# Designing a nanobody against YjbR

This site on the bacterial protein YjbR mixes aromatic rings with charged side chains and exposed backbone. A binder has to cover the greasy surfaces while finding partners for the polar groups it takes away from water.

The target sequence is: MRVEQLRAYALSLPAATEEPHFQYSSFRVKGRIFATVTPDQKFAHIFVDDEQRDRAVALHPEVVEPLRWGRKVVGVRVALAKARVGFVQELVRSAWARKAPKSLSGSNRPAG

The starting nanobody is: QGQLVESGGGLVQPGGSLRLSCADAGDIYNLIYMAWYRQAPGKERELVARIYVNGNTNYADFVKGRFTISRDNAKSTLYLQMNSLKPEDTAMYYCARAEFVEPDSPTLYWGQGTRVTVSA

Computed backbone of the complex, before any changes:
Amino acid sequence: MRVEQLRAYALSLPAATEEPHFQYSSFRVKGRIFATVTPDQKFAHIFVDDEQRDRAVALHPEVVEPLRWGRKVVGVRVALAKARVGFVQELVRSAWARKAPKSLSGSNRPAG
Amino acid sequence: QGQLVESGGGLVQPGGSLRLSCADAGDIYNLIYMAWYRQAPGKERELVARIYVNGNTNYADFVKGRFTISRDNAKSTLYLQMNSLKPEDTAMYYCARAEFVEPDSPTLYWGQGTRVTVSA
Repeated sequence: MRVEQLRAYALSLPAATEEPHFQYSSFRVKGRIFATVTPDQKFAHIFVDDEQRDRAVALHPEVVEPLRWGRKVVGVRVALAKARVGFVQELVRSAWARKAPKSLSGSNRPAG
Repeated sequence: QGQLVESGGGLVQPGGSLRLSCADAGDIYNLIYMAWYRQAPGKERELVARIYVNGNTNYADFVKGRFTISRDNAKSTLYLQMNSLKPEDTAMYYCARAEFVEPDSPTLYWGQGTRVTVSA
């Protein structure tokens, strides 16, 4: 997958924007980051939840690894050159949905 | 662990050289930059040099080409090569690591420092 394809898909999501974040590129929804591209443009950091991370790593361990920030695991690190477009798009959409306001993601009120 | 350990300070004559080292046990994946700061007695801590994860560097104006910052990613070690040292370079030198704690939130961590004294 090319960075340009990732950029196009991420920006197609409702209210998504791109802006610099230090030496990274960041994709945001209402100011909250859901994905970044590393400065060398070879990897995407995609901030999915633990279940989505574990599934992605188990299915494609040669492409995806846990994104570790100290003792925290905050998402996945994806080798873009090795990754299929559809696989990355699914991760990006999941991360966007996790960060987006419920009104944008189509989530209903939590059941009482 | 995310702790920084400096070494290589000491007493040196004007015009001399020192090489500071900083061992960094933190993850490279949340790294934004590493830097050297210094603090002379009675003065504020000031940036000396910074190196970003992509290799880009910034130097304070007072460095004037005398110091070189570098990082060995394989050894997770930051260096400051200091040449043509002057008495005004006398200070406590601190290694610093800027990293993400959350995607939007950078944090700056400091080492304990290593003392550099430049004296005739």

All structures and binding changes here are computed predictions, not experimental observations. Residues are numbered sequentially along each chain, not by an antibody scheme. Every replacement is in the nanobody, and each mutant is made from and compared with the baseline, the best design so far.

1. V101W/E102W puts two tryptophans in CDR3, where V101 grazes the target's W69 and K72, and E102 grazes W69. Does this mutant show enhanced predicted affinity over the baseline? No, greatly diminished. No reliable bound structure emerges. The rings may crowd the loop, though neither can be blamed individually.

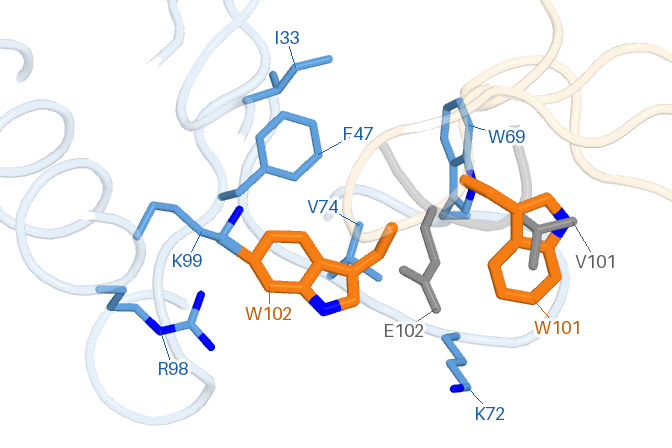
V101W/E102W, with old side chains in gray, new ones in orange, and target residues including W69 and K72 in blue. These views use one predicted model apiece and draw its polar contacts as dashes; some don't hold up in repeat predictions, and the text doesn't count them.

2. E102G removes the side chain that brushes the target's W69. Is the mutant predicted to bind more tightly than the baseline? No, less tightly. Its placement on the target is uncertain. Glycine may make CDR3 too flexible, or the glutamate may contribute more than its light contact suggests.

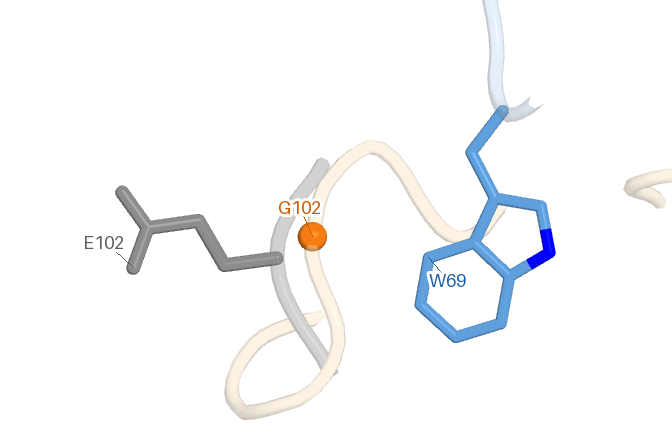
E102G beside the target's W69.

3. E102D keeps the charge next to the target's W69 but shortens the side chain by one carbon. Is that bad news for binding? Yes, predicted binding suffers. The new contacts cannot be assigned, but charge alone appears insufficient here, so reach may matter too.

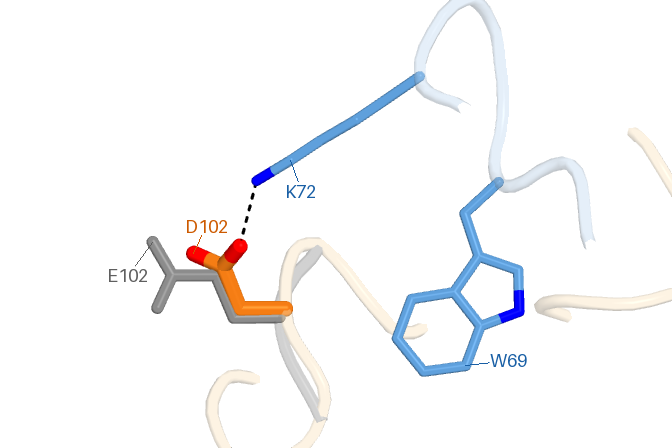
E102D with the target's W69 and K72.

4. I32L moves a branch in the CDR1 side chain that rests against the target's F22. Is predicted affinity enhanced? No, it is sharply diminished. The model gives no dependable complex. Since the two residues are similarly greasy isomers, shape is the likely issue.

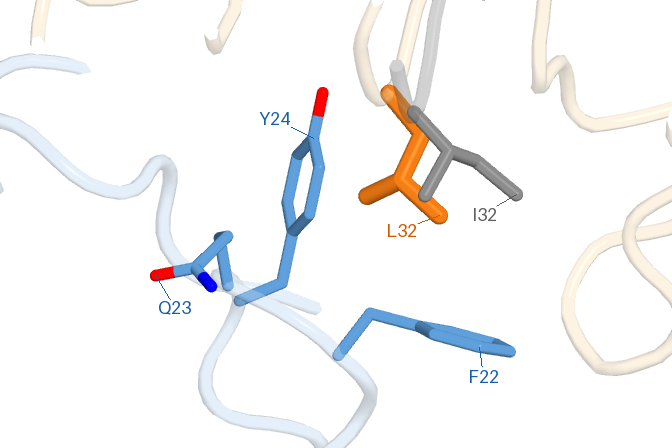
I32L with the target's F22, Q23 and Y24.

5. Y29Q replaces a CDR1 tyrosine that lies against the target's L67 and R77 and hydrogen-bonds through its backbone to W69. Is the mutant expected to bind more tightly? No, about as tightly, and the baseline stands. Q29 keeps the backbone bond and the R77 contact, loses L67, and gains a hydrogen bond to the backbone of the target's R68. That bond may offset the lost packing.

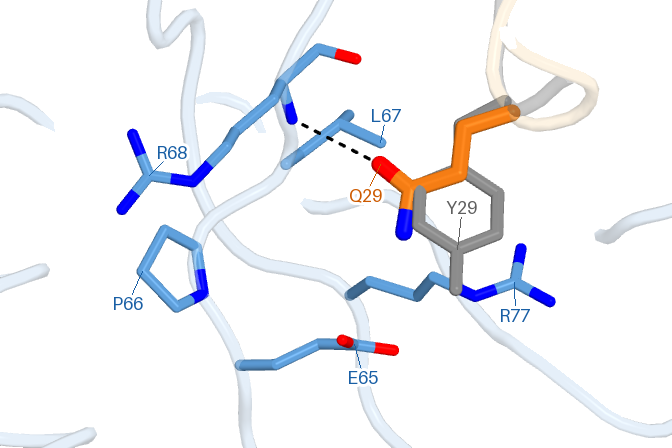
Y29Q with target residues including L67, R68 and R77.

6. Y29F removes only the hydroxyl from the tyrosine that touches the target's L67 and R77. Does this hurt? Yes, predicted binding weakens. No trustworthy structure shows why. With glutamine tolerated and phenylalanine disfavored, a polar tip may matter more here than a ring.

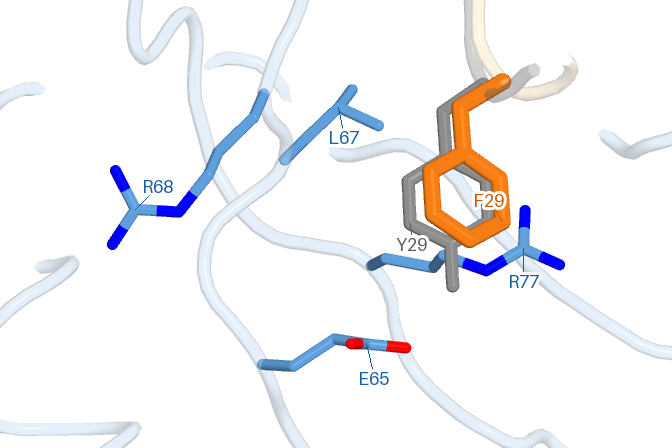
Y29F with the target's E65, L67, R68 and R77.

7. D27W/N30L makes two CDR1 positions hydrophobic. D27 hydrogen-bonds to the backbone of the target's G70, and N30 leans on the target's W69. Does computed affinity improve? No, it falls steeply. The bound arrangement is unresolved, and either lost polarity or added bulk could be responsible.

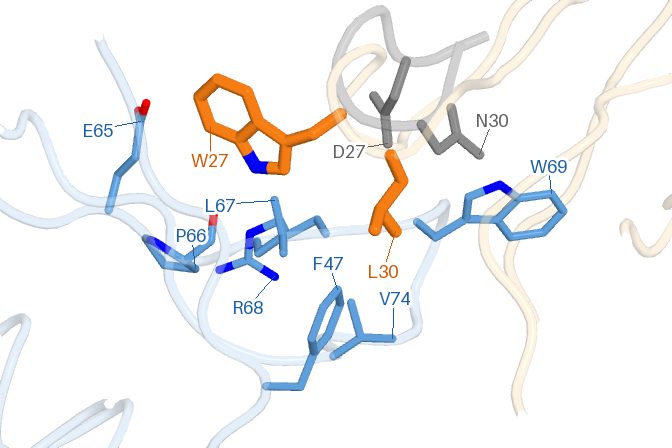
D27W/N30L with target residues including L67, R68 and W69.

8. N30S puts a smaller polar residue where asparagine meets the target's W69. Is the mutant predicted to bind more tightly? Yes, more tightly, and it becomes the baseline. S30 still rests on W69, so the contacts at this position do not explain the gain. A shorter side chain may simply fit more easily beside the ring.

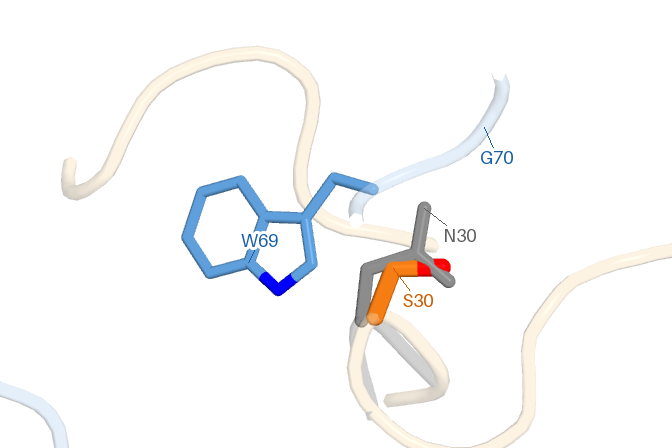
N30S with the target's W69 and G70.

9. D27V/Y52T replaces both the aspartate bonded to the target's G70 backbone and a CDR2 tyrosine that lies against the target's Q23. Is that bad news for binding? Yes, predicted binding suffers badly. The mutant cannot be placed with confidence. Valine's side chain cannot hydrogen-bond and threonine has less reach than tyrosine, so either could contribute.

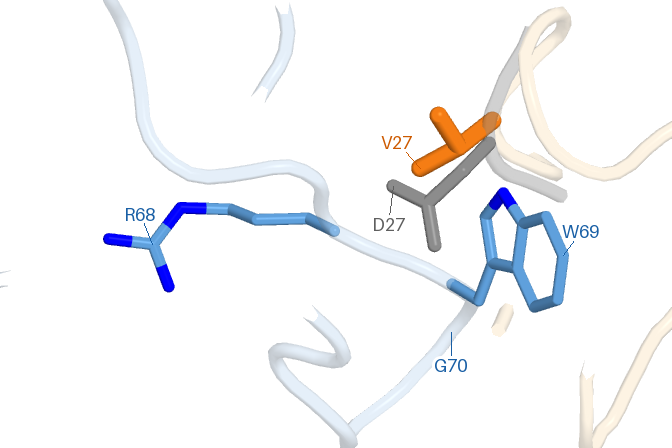
D27V with the target's R68, W69 and G70.

10. Y29Q/E102V changes the tyrosine beside the target's L67, W69 and R77, along with E102, which in this baseline forms a salt bridge with the target's K72. Is predicted affinity enhanced? No, greatly diminished. No clear binding mode appears. Y29Q alone is neutral in the starting design, so suspicion falls on E102V, which cannot make the bridge.

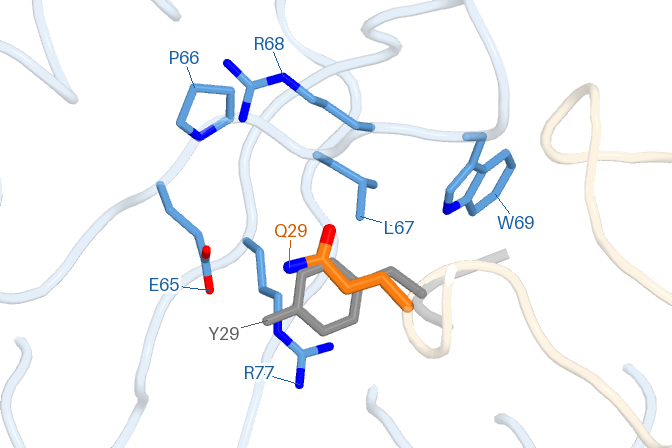
Y29Q with target residues including L67, W69 and R77.

11. E102Y exchanges the glutamate paired with the target's K72 for an uncharged aromatic residue. Does the modelled mutant bind more tightly? No, far less tightly. Its contacts are uncertain. Taken together, the replacements at this position suggest a need for a negative charge on a side chain long enough to reach K72.

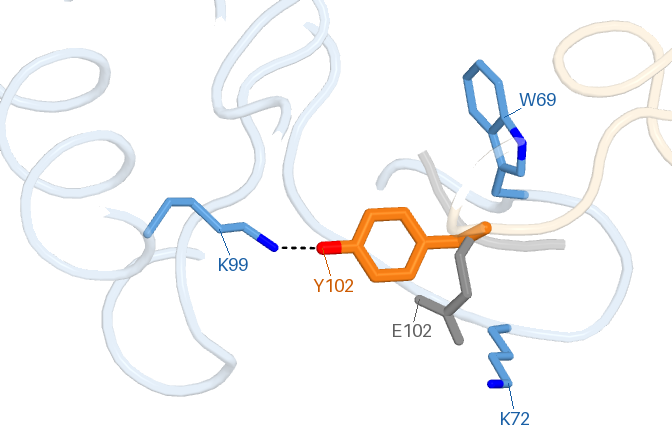
E102Y with the target's W69, K72 and K99.

12. D104N neutralizes a CDR3 aspartate that touches the target's I33 and, in the starting design, also pairs with the target's R28. Is losing the charge bad news? No, good news: predicted binding rises, and N104 joins S30 in the baseline. It keeps the I33 contact and hydrogen-bonds to the target's backbone at G31 and I33. An amide can donate hydrogen bonds as well as accept them, which probably suits exposed backbone better than a carboxylate does.

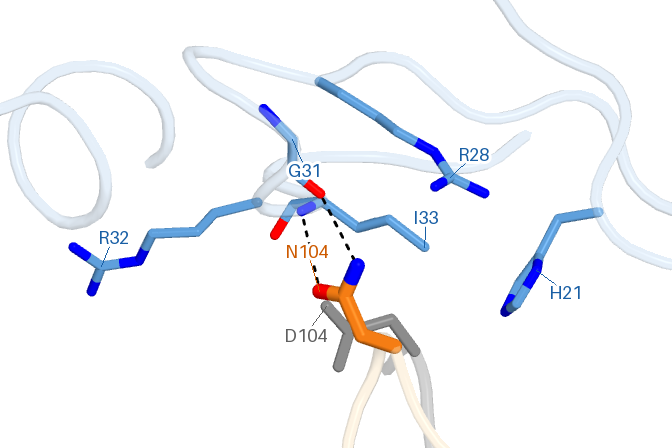
D104N with target residues including R28, G31 and I33.

13. I32L is now made in the baseline carrying S30 and N104, where isoleucine still meets the target's F22. Is computed affinity enhanced in this setting? No, diminished. L32 also touches F22, so a missing partner does not explain the loss. Isoleucine's branch close to the backbone may fit the ring or support the loop better.

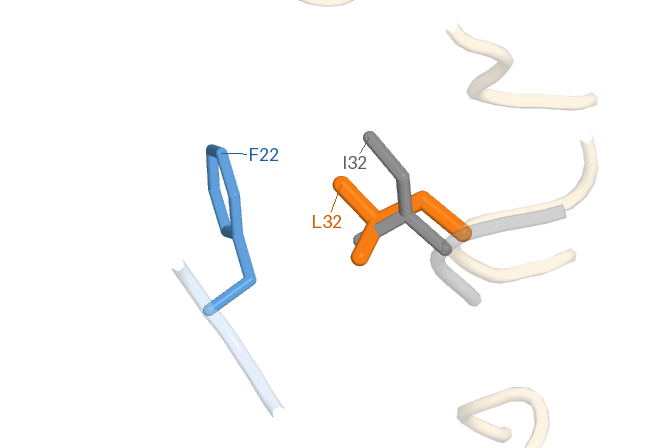
I32L beside the target's F22.

14. D27N/N104D swaps an acid and an amide between loops. Both old residues bond to target backbone, D27 at G70 and N104 at G31 and I33. Is tighter binding predicted? No, much weaker binding. N27 bonds to the target's R68 backbone instead, while D104 still touches I33 but trades its backbone bonds for a salt bridge with R28. Elsewhere, the binder's E102 regains a bridge to K72 that is absent after D104N, and its Y29 loses contact with L67. Undoing D104N probably explains part of the drop, which comes despite the added salt bridges.

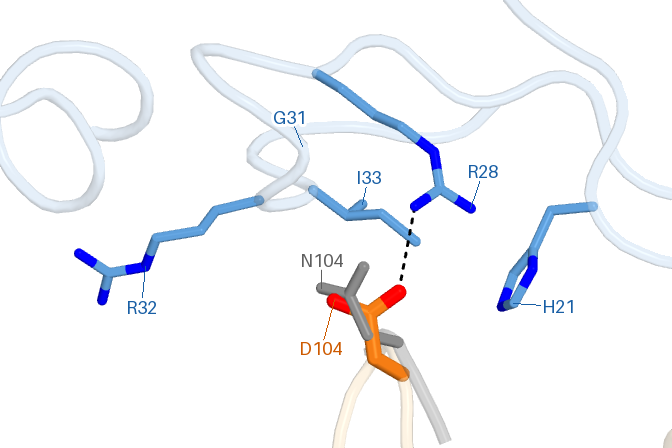
N104D with target residues including R28, G31 and I33.

15. N54D/A98K adds an acid to CDR2 and a base to CDR3. N54 hydrogen-bonds to the target's Q23 and touches Q23 and P39, while A98 has no lasting target contact. Does binding suffer? No, it is predicted to improve, and both replacements are kept. D54 retains the packing without the hydrogen bond, and K98 reaches the target's F22. The binder's E102 recovers its bridge to K72, while its Y29 loses a hydrogen bond it makes to the target's E65 in the preceding baseline. Lysine's long hydrocarbon stem may help cover F22, but neither replacement is tested alone.

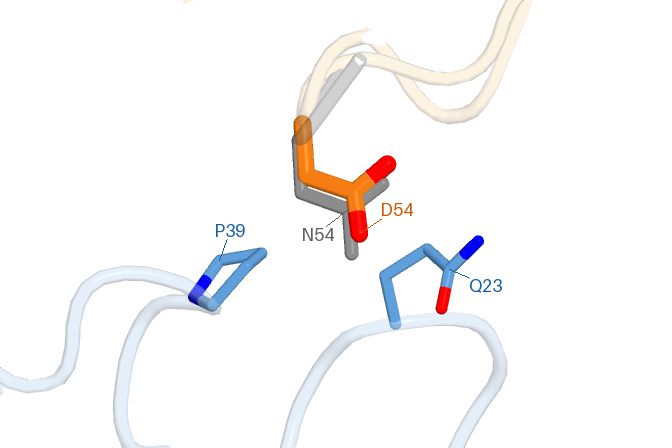
N54D with the target's Q23 and P39.

16. F100Y adds a hydroxyl to the CDR3 ring nestled among the target's H21, F22, Y24 and W69. Is predicted affinity enhanced? No, severely diminished. The model finds no convincing complex. This aromatic pocket probably lacks either room or a hydrogen-bond partner for the hydroxyl.

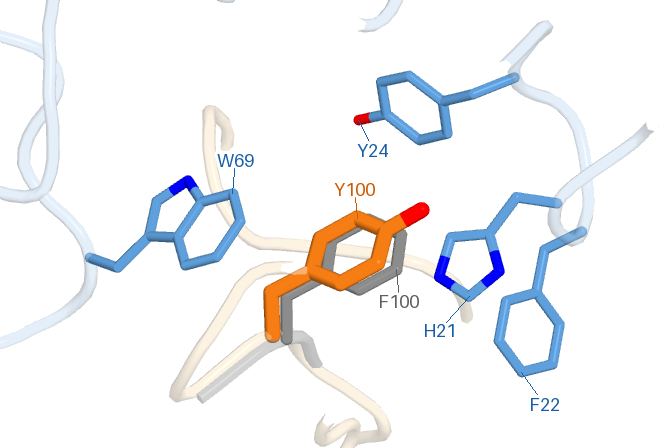
F100Y with the target's H21, F22, Y24 and W69.

17. M34L/P106Q changes a CDR1 methionine with no consistent target contact and a CDR3 proline that sits against the target's F22. Is the mutant expected to bind more tightly? Yes, more tightly, and both replacements enter the baseline. Q106 still touches F22 and L34 gains no steady partner, so the contacts leave the gain unexplained. A less constrained CDR3 or better packing within the nanobody could contribute.

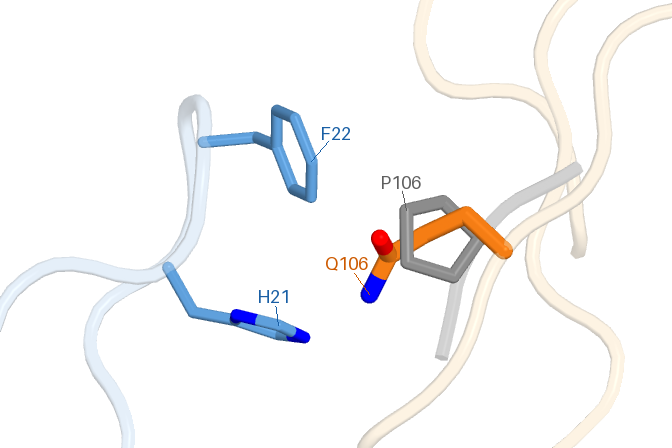
P106Q with the target's H21 and F22.

18. Y29V/Y52N shrinks two tyrosines. Y29 touches the target's R77 and bonds through its backbone to W69, while Y52 rests on the target's Q23. Is this bad news for binding? Yes, predicted binding suffers heavily. V29 keeps the R77 contact but loses the backbone bond, and N52 only skims Q23. Both loops seem to lose grip, though their shares cannot be separated.

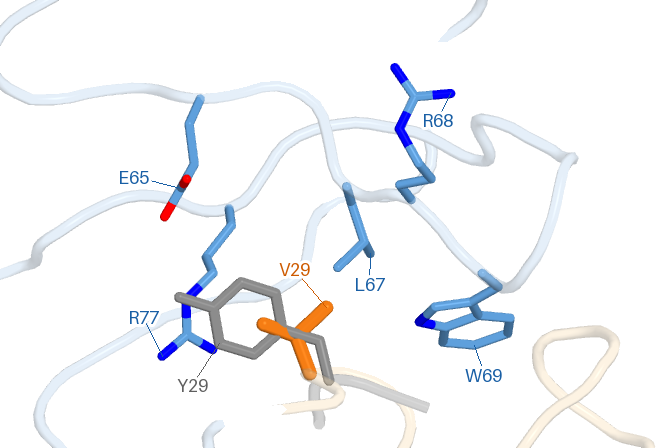
Y29V with target residues including W69 and R77.

The best design overall is mutant 17, which carries N30S/M34L/N54D/A98K/D104N/P106Q. It is predicted to bind far better than the starting nanobody, and its interface is modelled with confidence.

Its sequence is: QGQLVESGGGLVQPGGSLRLSCADAGDIYSLIYLAWYRQAPGKERELVARIYVDGNTNYADFVKGRFTISRDNAKSTLYLQMNSLKPEDTAMYYCARKEFVEPNSQTLYWGQGTRVTVSA

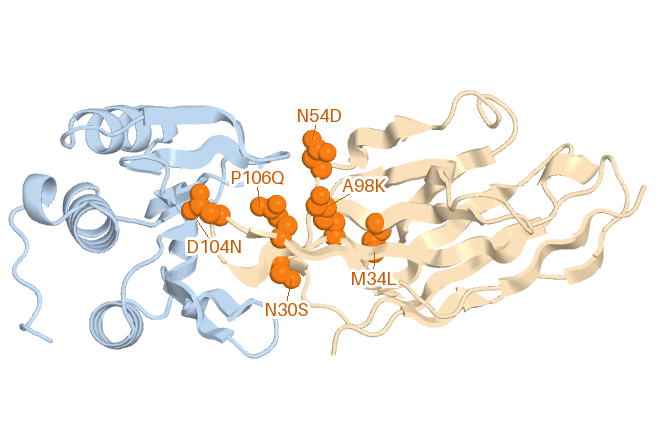
The final complex, with the target in pale blue, the nanobody in pale orange, and side chains that differ from the start as orange spheres.

The predictions favor an interface built around CDR3. The binder's F100 sits among the target's H21, F22, Y24 and W69, where a ring without a hydroxyl is preferred. P103, never varied, lies against the target's I33, F47 and W69 and bonds through its backbone to H21. Beside these, the favored residues are glutamate at 102, long enough to pair with the target's K72, and a neutral amide at 104 to meet the target's backbone at G31 and I33.

Around that core, the predictions favor a polar-tipped tyrosine or glutamine at 29, a small serine at 30 against the target's W69, and isoleucine at 32 against its F22. The binder's K98 and Q106 also cover F22, while its Y52, V53 and D54 cover the target's Q23, Y24 and P39. The support for D54 with K98, and for L34 with Q106, applies only to those pairs.

The predictions argue against shortening or neutralizing E102, and against seemingly mild replacements such as F100Y, I32L and Y29F. They also counsel keeping the binder's D27 and Y52, since every mutant that alters either fares much worse, although always in company with a second replacement.